# Fitting a nanobody to a Burkholderia NUDIX hydrolase

How can a binder cover a greasy patch when charged groups lie right beside it? Burying nonpolar side chains is generally favorable, but taking water away from a charge is costly. This site on the NUDIX hydrolase of Burkholderia metallica presents both kinds of surface, spread over helices and a neighboring strand.

Target sequence: MRERATVLCRRGDRILLVARSHARWALPGGRPKPDESLSDAARRELAEETGLACRNLRYLFRAAGKHKLHHVFLADLDAHAVARPSREIAHCAWFDRQAIASIDCSAPTPAIVELALDMTLDAPPVLFMIHVDAAQAVPTE

Starting nanobody (VHH), the first lead: QLQLVESGGGLVQAGGSMRLSCAASRNIIRYVMGWHRQAPGKQRELVAKILYDVTIYADSVKGRFTISRDNTKNTVYLQMNSLKVEDTAVYYCAARLIGGNEYYWGQGTQVTVSS

In silico complex, binder last:
């Protein structure tokens, strides 16, 4: 199974997605180069695809899809950072959670976003708050 | 609203296999489904989660446990292979609707692994 560094970028309640021309939306990311760590690949792919540099990169989990093993990282970005499509990426856009469920995404993208947000619901509401009707907190480990 | 009933637990020898089932009272296709476990004197911990075809596993069970789902039966499974004494716990099924924050829990099923 092919390994991929996959990057979740948050700005308030929104998640950054990228798309090549005429392609489905996906999270930024890519394969590590030979002798490149997954975290280094995550930083490099984010910068190459969007021009963004992150201050911190936190590993969340790995997720097995049908064809790829995604190593999912949460990127800590400057509040005023501006994503600009670069390399083979034609579009960058910020989507709220519900929009991601309805737009034309690559197959694993909506699931990875939901699983990643589930992991981050244990964080203080200020940093990862999204529009939710809270009844019970997500269990912590 | 959503009810979850675990089954399939019991006593098994170390190195053995066991399959847990979680029957849901409603269609589960749009739910994040998962298994958690709680050993005596320990906090409940995540074992595995599934949404659509995407799975995640705790490091302690990767390569030994497999989560799967059958949407036509509204059922989620946990196949546990190469069981260790450390896997002894009450195993809970959990569900959360995508877009929501509320988790629904089953009553749990005991798994005991003997040496």
């Amino acid at each position: 199974m092919r390994e991929r560094a996959t990057v979740l970028c948050r700005r308030g309640d929104r998640i950054l997605l990228v798309a090549r021309s005429h392609a489905r939306w996906a999270l930024p990311g890519g394969r590590p180069k030979p002798d490149e760590s997954l975290s280094d690949a995550a930083r490099r792919e984010l910068a190459e695809e969007t021009g963004l540099a992150c201050r911190n990169l936190r590993y969340l989990f790995r997720a097995a899809g049908k064809h790829k093993l995604h190593h999912v990282f949460l990127a800590d970005l400057d509040a005023h950072a501006v994503a600009r499509p670069s390399r083979e990426i034609a579009h960058c856009a910020w989507f709220d959670r519900q929009a991601i469920a309805s737009i034309d995404c690559s197959a694993p993208t909506p699931a990875i976003v939901e699983l990643a947000l589930d992991m981050t619901l244990d964080a203080p509401p200020v940093l990862f708050m999204i529009h939710v009707d809270a009844a019970q907190a997500v269990p912590t480990e | 609203q959503l009810q979850l009933v675990e089954s399939g637990g019991g006593l098994v020898q170390a190195g053995g296999s066991m399959r847990l089932s979680c029957a849901a009272s409603r269609n589960i296709i749009r739910y994040v489904m998962g298994w958690h476990r709680q050993a005596p004197g320990k906090q409940r911990e995540l074992v595995a989660k599934i949404l659509y075809d995407v799975t995640i596993y705790a490091d302690s069970v990767k390569g030994r446990f497999t989560i799967s789902r059958d949407n036509t039966k509204n059922t989620v499974y946990l196949q546990m292979n190469s069981l260790k004494v450390e896997d002894t716990a009450v195993y809970y099924c959990a569900a959360r609707l995508i877009g929501g924050n509320e988790y629904y829990w089953g009553q749990g099923t005991q798994v005991t692994v003997s040496s």

All structures and binding changes here are computed predictions, not experimental observations. Residues are numbered sequentially along each chain, without an antibody numbering scheme, and every substitution is in the binder.

## Mutant 1: L51I/D53T

In CDR2, L51 rests against target helix residues A111 and E114, while D53 grazes target A64 and G65. Would L51I/D53T be a step backward for this binder?

Prediction: Yes, binding worsens greatly, and the starting design remains the lead.

The mutant has no reliable modelled placement. Both new side chains branch close to the backbone and may strain the loop, but their effects cannot be separated.

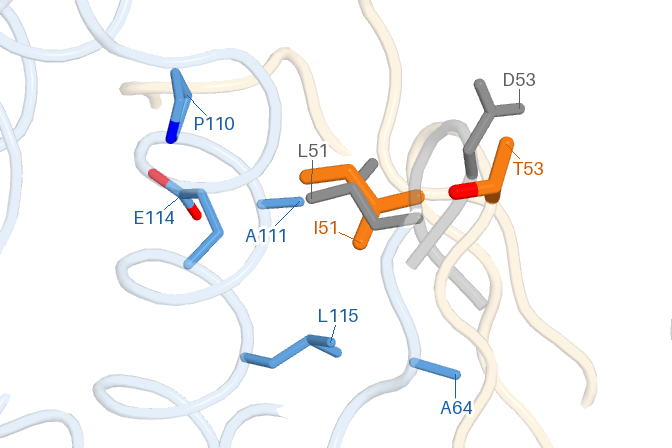
L51I/D53T near target A64, A111, E114 and L115, with old side chains in gray, new ones in orange and target residues in blue. The close-ups each come from a single predicted structure, whose polar contacts are dashed; some don't hold up in repeat predictions, and the text doesn't count them.

## Mutant 2: I56L

I56 in CDR2 lies against F61 and A63 on the target strand. If the binder carried I56L, would its binding get stronger?

Prediction: No, binding would stay about the same, so I56 stays.

The binder shifts, and leucine keeps the contact with target F61 but loses A63. Similar size and nonpolar character probably make it an adequate stand-in.

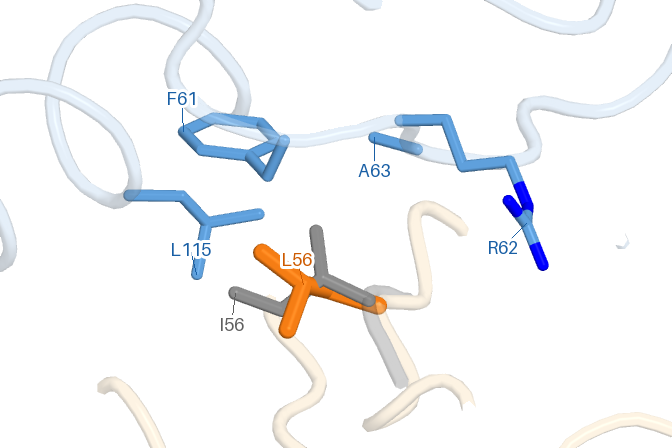
I56L beside target F61, R62, A63 and L115.

## Mutant 3: N101P

N101 in CDR3 only brushes target R97 and L121. What happens to affinity when N101P is introduced?

Prediction: Affinity holds steady, and the substitution is not kept.

Proline makes no lasting target contact, and in a shifted pose binder L51 reaches target L115. The asparagine apparently contributes little in this lead.

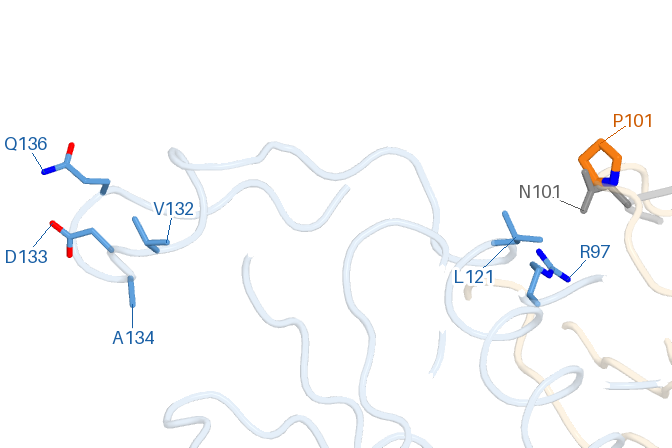
N101P with target residues including R97, L121 and V132.

## Mutant 4: I56W/Y103N

I56 contacts target F61 and A63, while Y103 in CDR3 leans on and hydrogen-bonds to target D118. Claim: I56W/Y103N and the current lead bind about equally. True or false?

Prediction: False; the mutant binds worse and is dropped.

Its pose is too uncertain to assign contacts. Tryptophan may crowd the target strand, asparagine may fall short of target D118, or both.

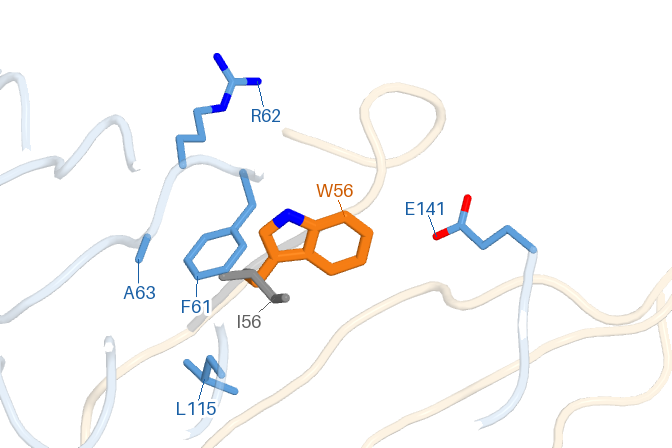
I56W laid onto the lead's pose, near target F61, R62, A63 and L115.

## Mutant 5: K49R/G100K

K49 in CDR2 touches target L115 and forms a salt bridge with target D118. G100 in CDR3 skims target R97. Would K49R/G100K be a step backward?

Prediction: No, more like standing still. The lead is unchanged.

R49 lies against target L115 and D118 and pairs with target D118 and D122. The K100 backbone hydrogen-bonds to target R97, while binder R96 loses its packing against D118. These gains and losses may cancel.

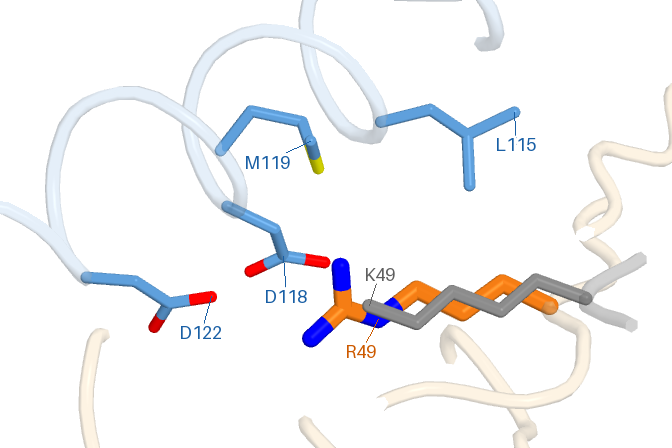
K49R with target L115, D118, M119 and D122.

## Mutant 6: K49N

Here K49, which contacts target L115 and pairs with target D118, becomes a shorter, neutral residue. With K49N, would binding get stronger?

Prediction: No, it would stay about the same, and lysine is retained.

In a shifted pose, N49 still touches L115 and hydrogen-bonds to D118, while binder R96 again loses its packing there. A charge at binder position 49 thus seems optional, perhaps because a hydrogen bond suffices.

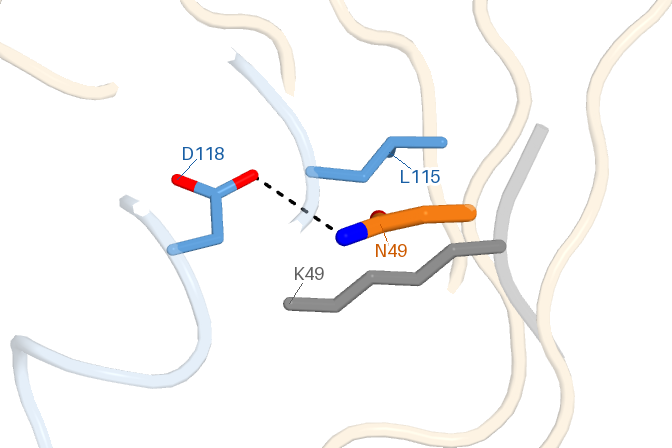
K49N beside target L115 and D118.

## Mutant 7: T55H/R96L

T55 in CDR2 hydrogen-bonds, backbone to backbone, with target A64. R96 in CDR3 forms salt bridges with target E114 and D118 and bonds to the E114 backbone, while sitting near the like-charged target R97. What happens to affinity with T55H/R96L?

Prediction: Affinity falls sharply, and neither substitution is kept.

No trustworthy pose emerges. Leucine cannot pair with the target's acids, which is a plausible cause, although histidine could also disturb the strand contact.

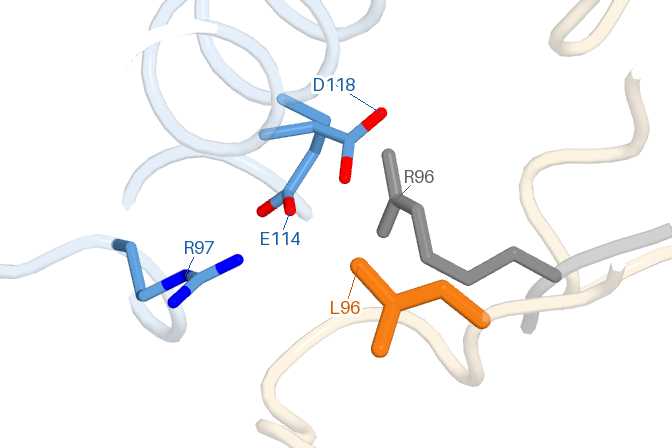
R96L with target R97, E114 and D118.

## Mutant 8: N101G/Y103W

N101 lightly touches target R97 and L121, and Y103 offers both packing and a hydrogen bond to target D118. Claim: N101G/Y103W and the current lead bind about equally. True or false?

Prediction: True, about equally, so the lead stands.

G101 has no stable contact, and W103 meets D118 without the hydrogen bond. The pose shifts, and binder R96 loses its bond to the target E114 backbone. The tyrosine hydroxyl appears dispensable here.

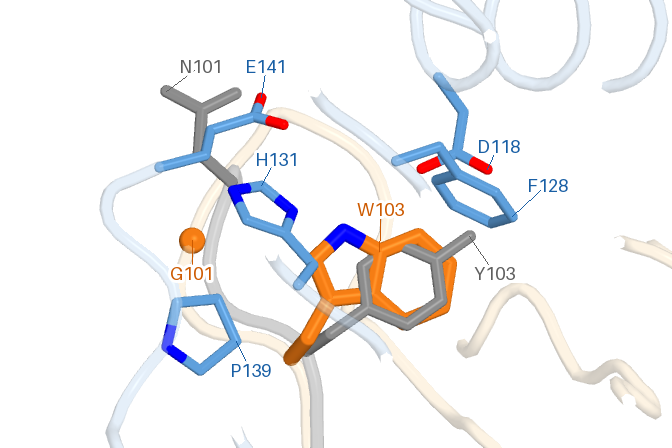
N101G/Y103W near target D118, F128 and H131, with the old binder laid onto the new pose.

## Mutant 9: V54F/R96K

V54 in CDR2 nestles among target P108, A111 and L115, while R96 bridges target E114 and D118. Would V54F/R96K be a step backward?

Prediction: Yes, binding worsens, and the mutant is set aside.

Its placement is uncertain. Phenylalanine may be too large for the patch, and lysine, though still positive, may not reproduce arginine's spread of hydrogen bonds.

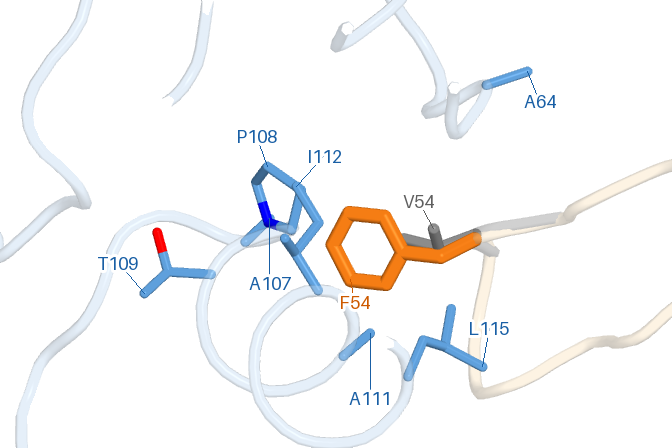
V54F laid onto the lead's pose, among target P108, A111, I112 and L115.

## Mutant 10: I56V

I56, lying against target F61 and A63, is trimmed by one carbon. If the binder carried I56V, would binding get stronger?

Prediction: No, it would stay about the same, and I56 remains.

Valine keeps both contacts. As the pose shifts, binder L51 reaches target L115 and binder K49 hydrogen-bonds to that residue's backbone. Together with I56L, this suggests that the position tolerates modest aliphatic side chains.

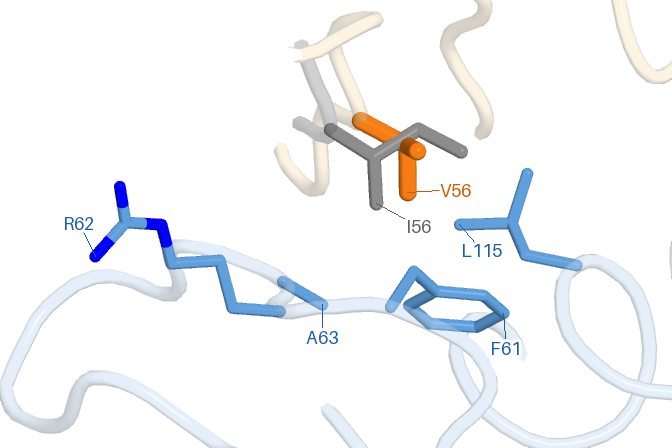
I56V beside target F61, R62, A63 and L115.

## Mutant 11: V54S/G99I

V54 covers target P108, A111 and L115, and the backbone of G99 in CDR3 hydrogen-bonds to target E114. What happens to affinity when V54S/G99I is introduced?

Prediction: Affinity falls steeply, and the pair is discarded.

There is no dependable pose to inspect. Serine probably suits the nonpolar patch poorly, but isoleucine might also distort CDR3.

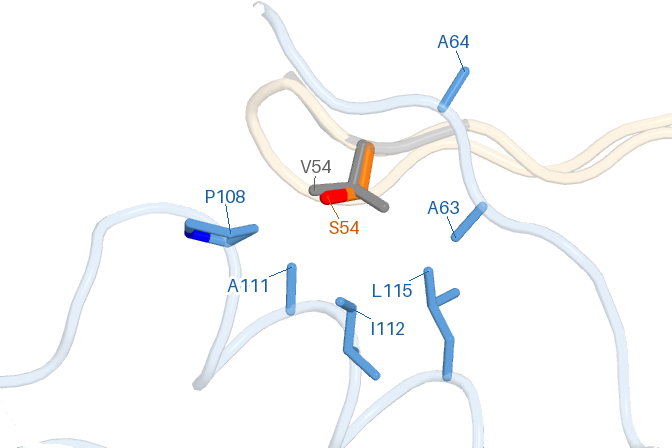
V54S laid onto the lead's pose, near target A63, P108, A111 and L115.

## Mutant 12: I98V/G100E

In CDR3, I98 rests on target E114, and G100 just reaches target R97. Claim: I98V/G100E and the current lead bind about equally. True or false?

Prediction: False; the mutant binds better and becomes the current lead.

V98 keeps the E114 contact, the E100 backbone hydrogen-bonds to R97, and a shift brings binder L51 against target L115. Glutamate may complement the charge of R97, although no salt bridge is modelled. Both added contacts also appear in earlier neutral mutants, so they do not explain the gain, and neither substitution can be credited alone.

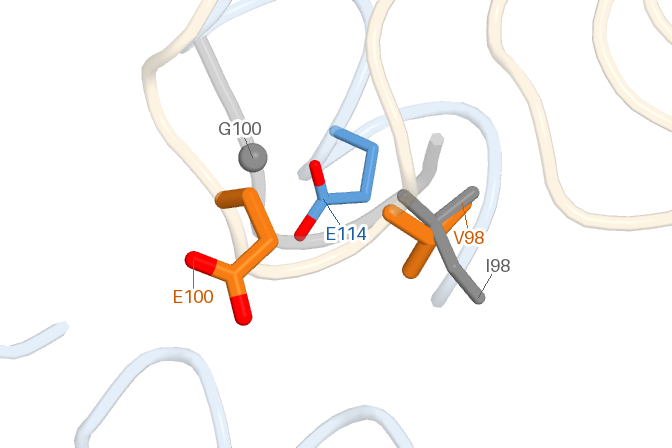
I98V/G100E with target E114.

## Mutant 13: Y103K

In the new lead, Y103 lies against target D118 and D122 and hydrogen-bonds to both. Would Y103K be a step backward?

Prediction: No, a step forward. Y103K joins the current lead.

K103 forms salt bridges with both aspartates, so charge complementarity is the likely reason. Elsewhere, binder V32 meets target D118, framework H36 hydrogen-bonds to target D122, and binder K49 reaches target M119.

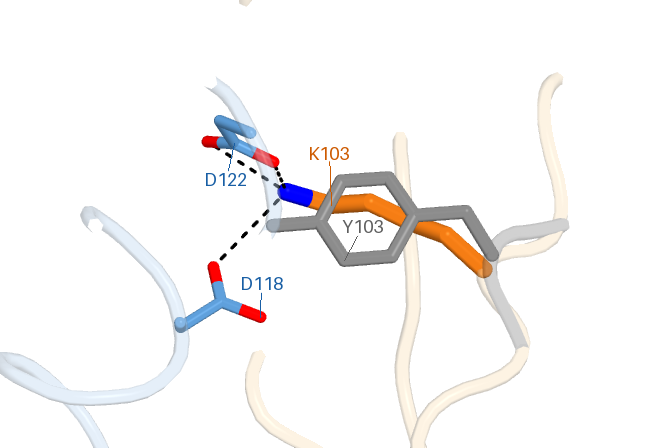
Y103K with target D118 and D122, the old binder laid onto the new pose.

## Mutant 14: R96N

R96, still close to target R97, pairs with target E114 and D118, bonds to the E114 backbone and now also touches target L121. With R96N, would binding get stronger?

Prediction: No, it would weaken greatly instead, so R96 stays.

N96 only grazes R97 and E114. Binder K49 loses target M119, while the binder G99 backbone regains a bond to E114. This single substitution suggests that arginine's reach and salt bridges far outweigh any repulsion from R97.

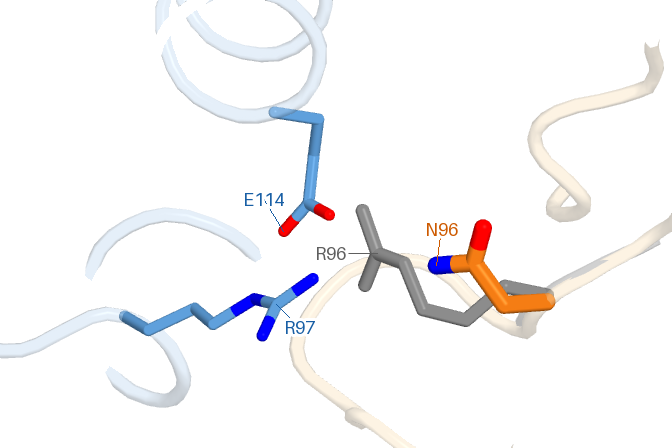
R96N with target R97 and E114, the old binder laid onto the new pose.

## Mutant 15: G99V

In the current lead, G99 makes only glancing contact with target R97 and E114. What happens to affinity when G99V is introduced?

Prediction: Affinity rises, and G99V is carried forward.

V99 settles against target R97 and Q98, and its backbone hydrogen-bonds to target E114. Valine probably fills empty space and may steady the loop. Its resemblance to isoleucine casts suspicion on V54S in mutant 11, though side chain and background both differ.

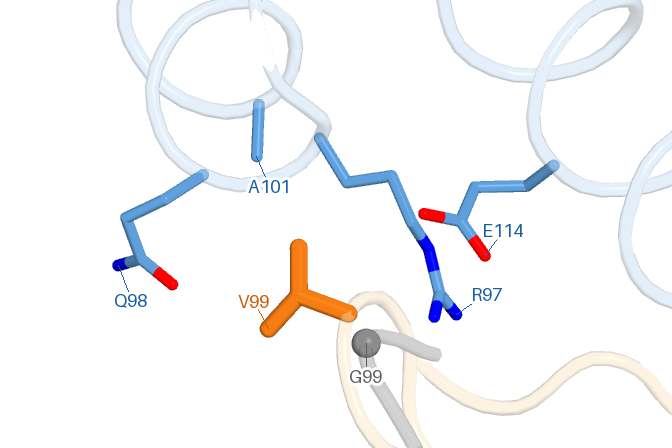
G99V with target R97, Q98, A101 and E114.

## What this target wants from a binder

The best design carries I98V/G99V/G100E/Y103K. It is predicted to bind far better than the start, with a confidently modelled interface.

Final sequence: QLQLVESGGGLVQAGGSMRLSCAASRNIIRYVMGWHRQAPGKQRELVAKILYDVTIYADSVKGRFTISRDNTKNTVYLQMNSLKVEDTAVYYCAARLVVENEKYWGQGTQVTVSS

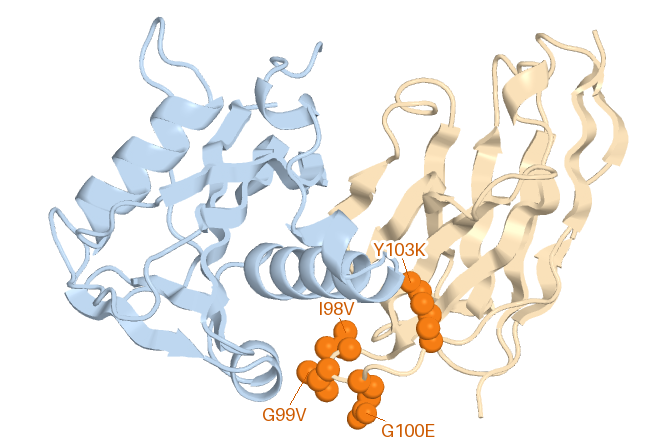
The final complex, with the target in pale blue, the binder in pale orange and the I98V/G99V/G100E/Y103K side chains as orange spheres.

The predictions favor long, positive side chains facing the acidic stripe of target E114, D118 and D122: arginine at binder position 96 and lysine at 103. Binder position 49 is more forgiving and accepts a neutral hydrogen-bonding partner. Near target R97 and Q98, they favor valine at binder position 99, along with V98 and E100, which are supported only as a pair.

In CDR2, they favor keeping modest nonpolar side chains: L51 and V54 against target A111 and L115, and isoleucine, leucine or valine at 56 against target F61. The binder T55 backbone keeps its bond to target A64.

The clearest change to avoid is a short, neutral replacement for binder R96. Bulky aromatics at 54 or 56, serine at 54, and L51I/D53T also warrant caution, though those predicted losses all come from paired substitutions.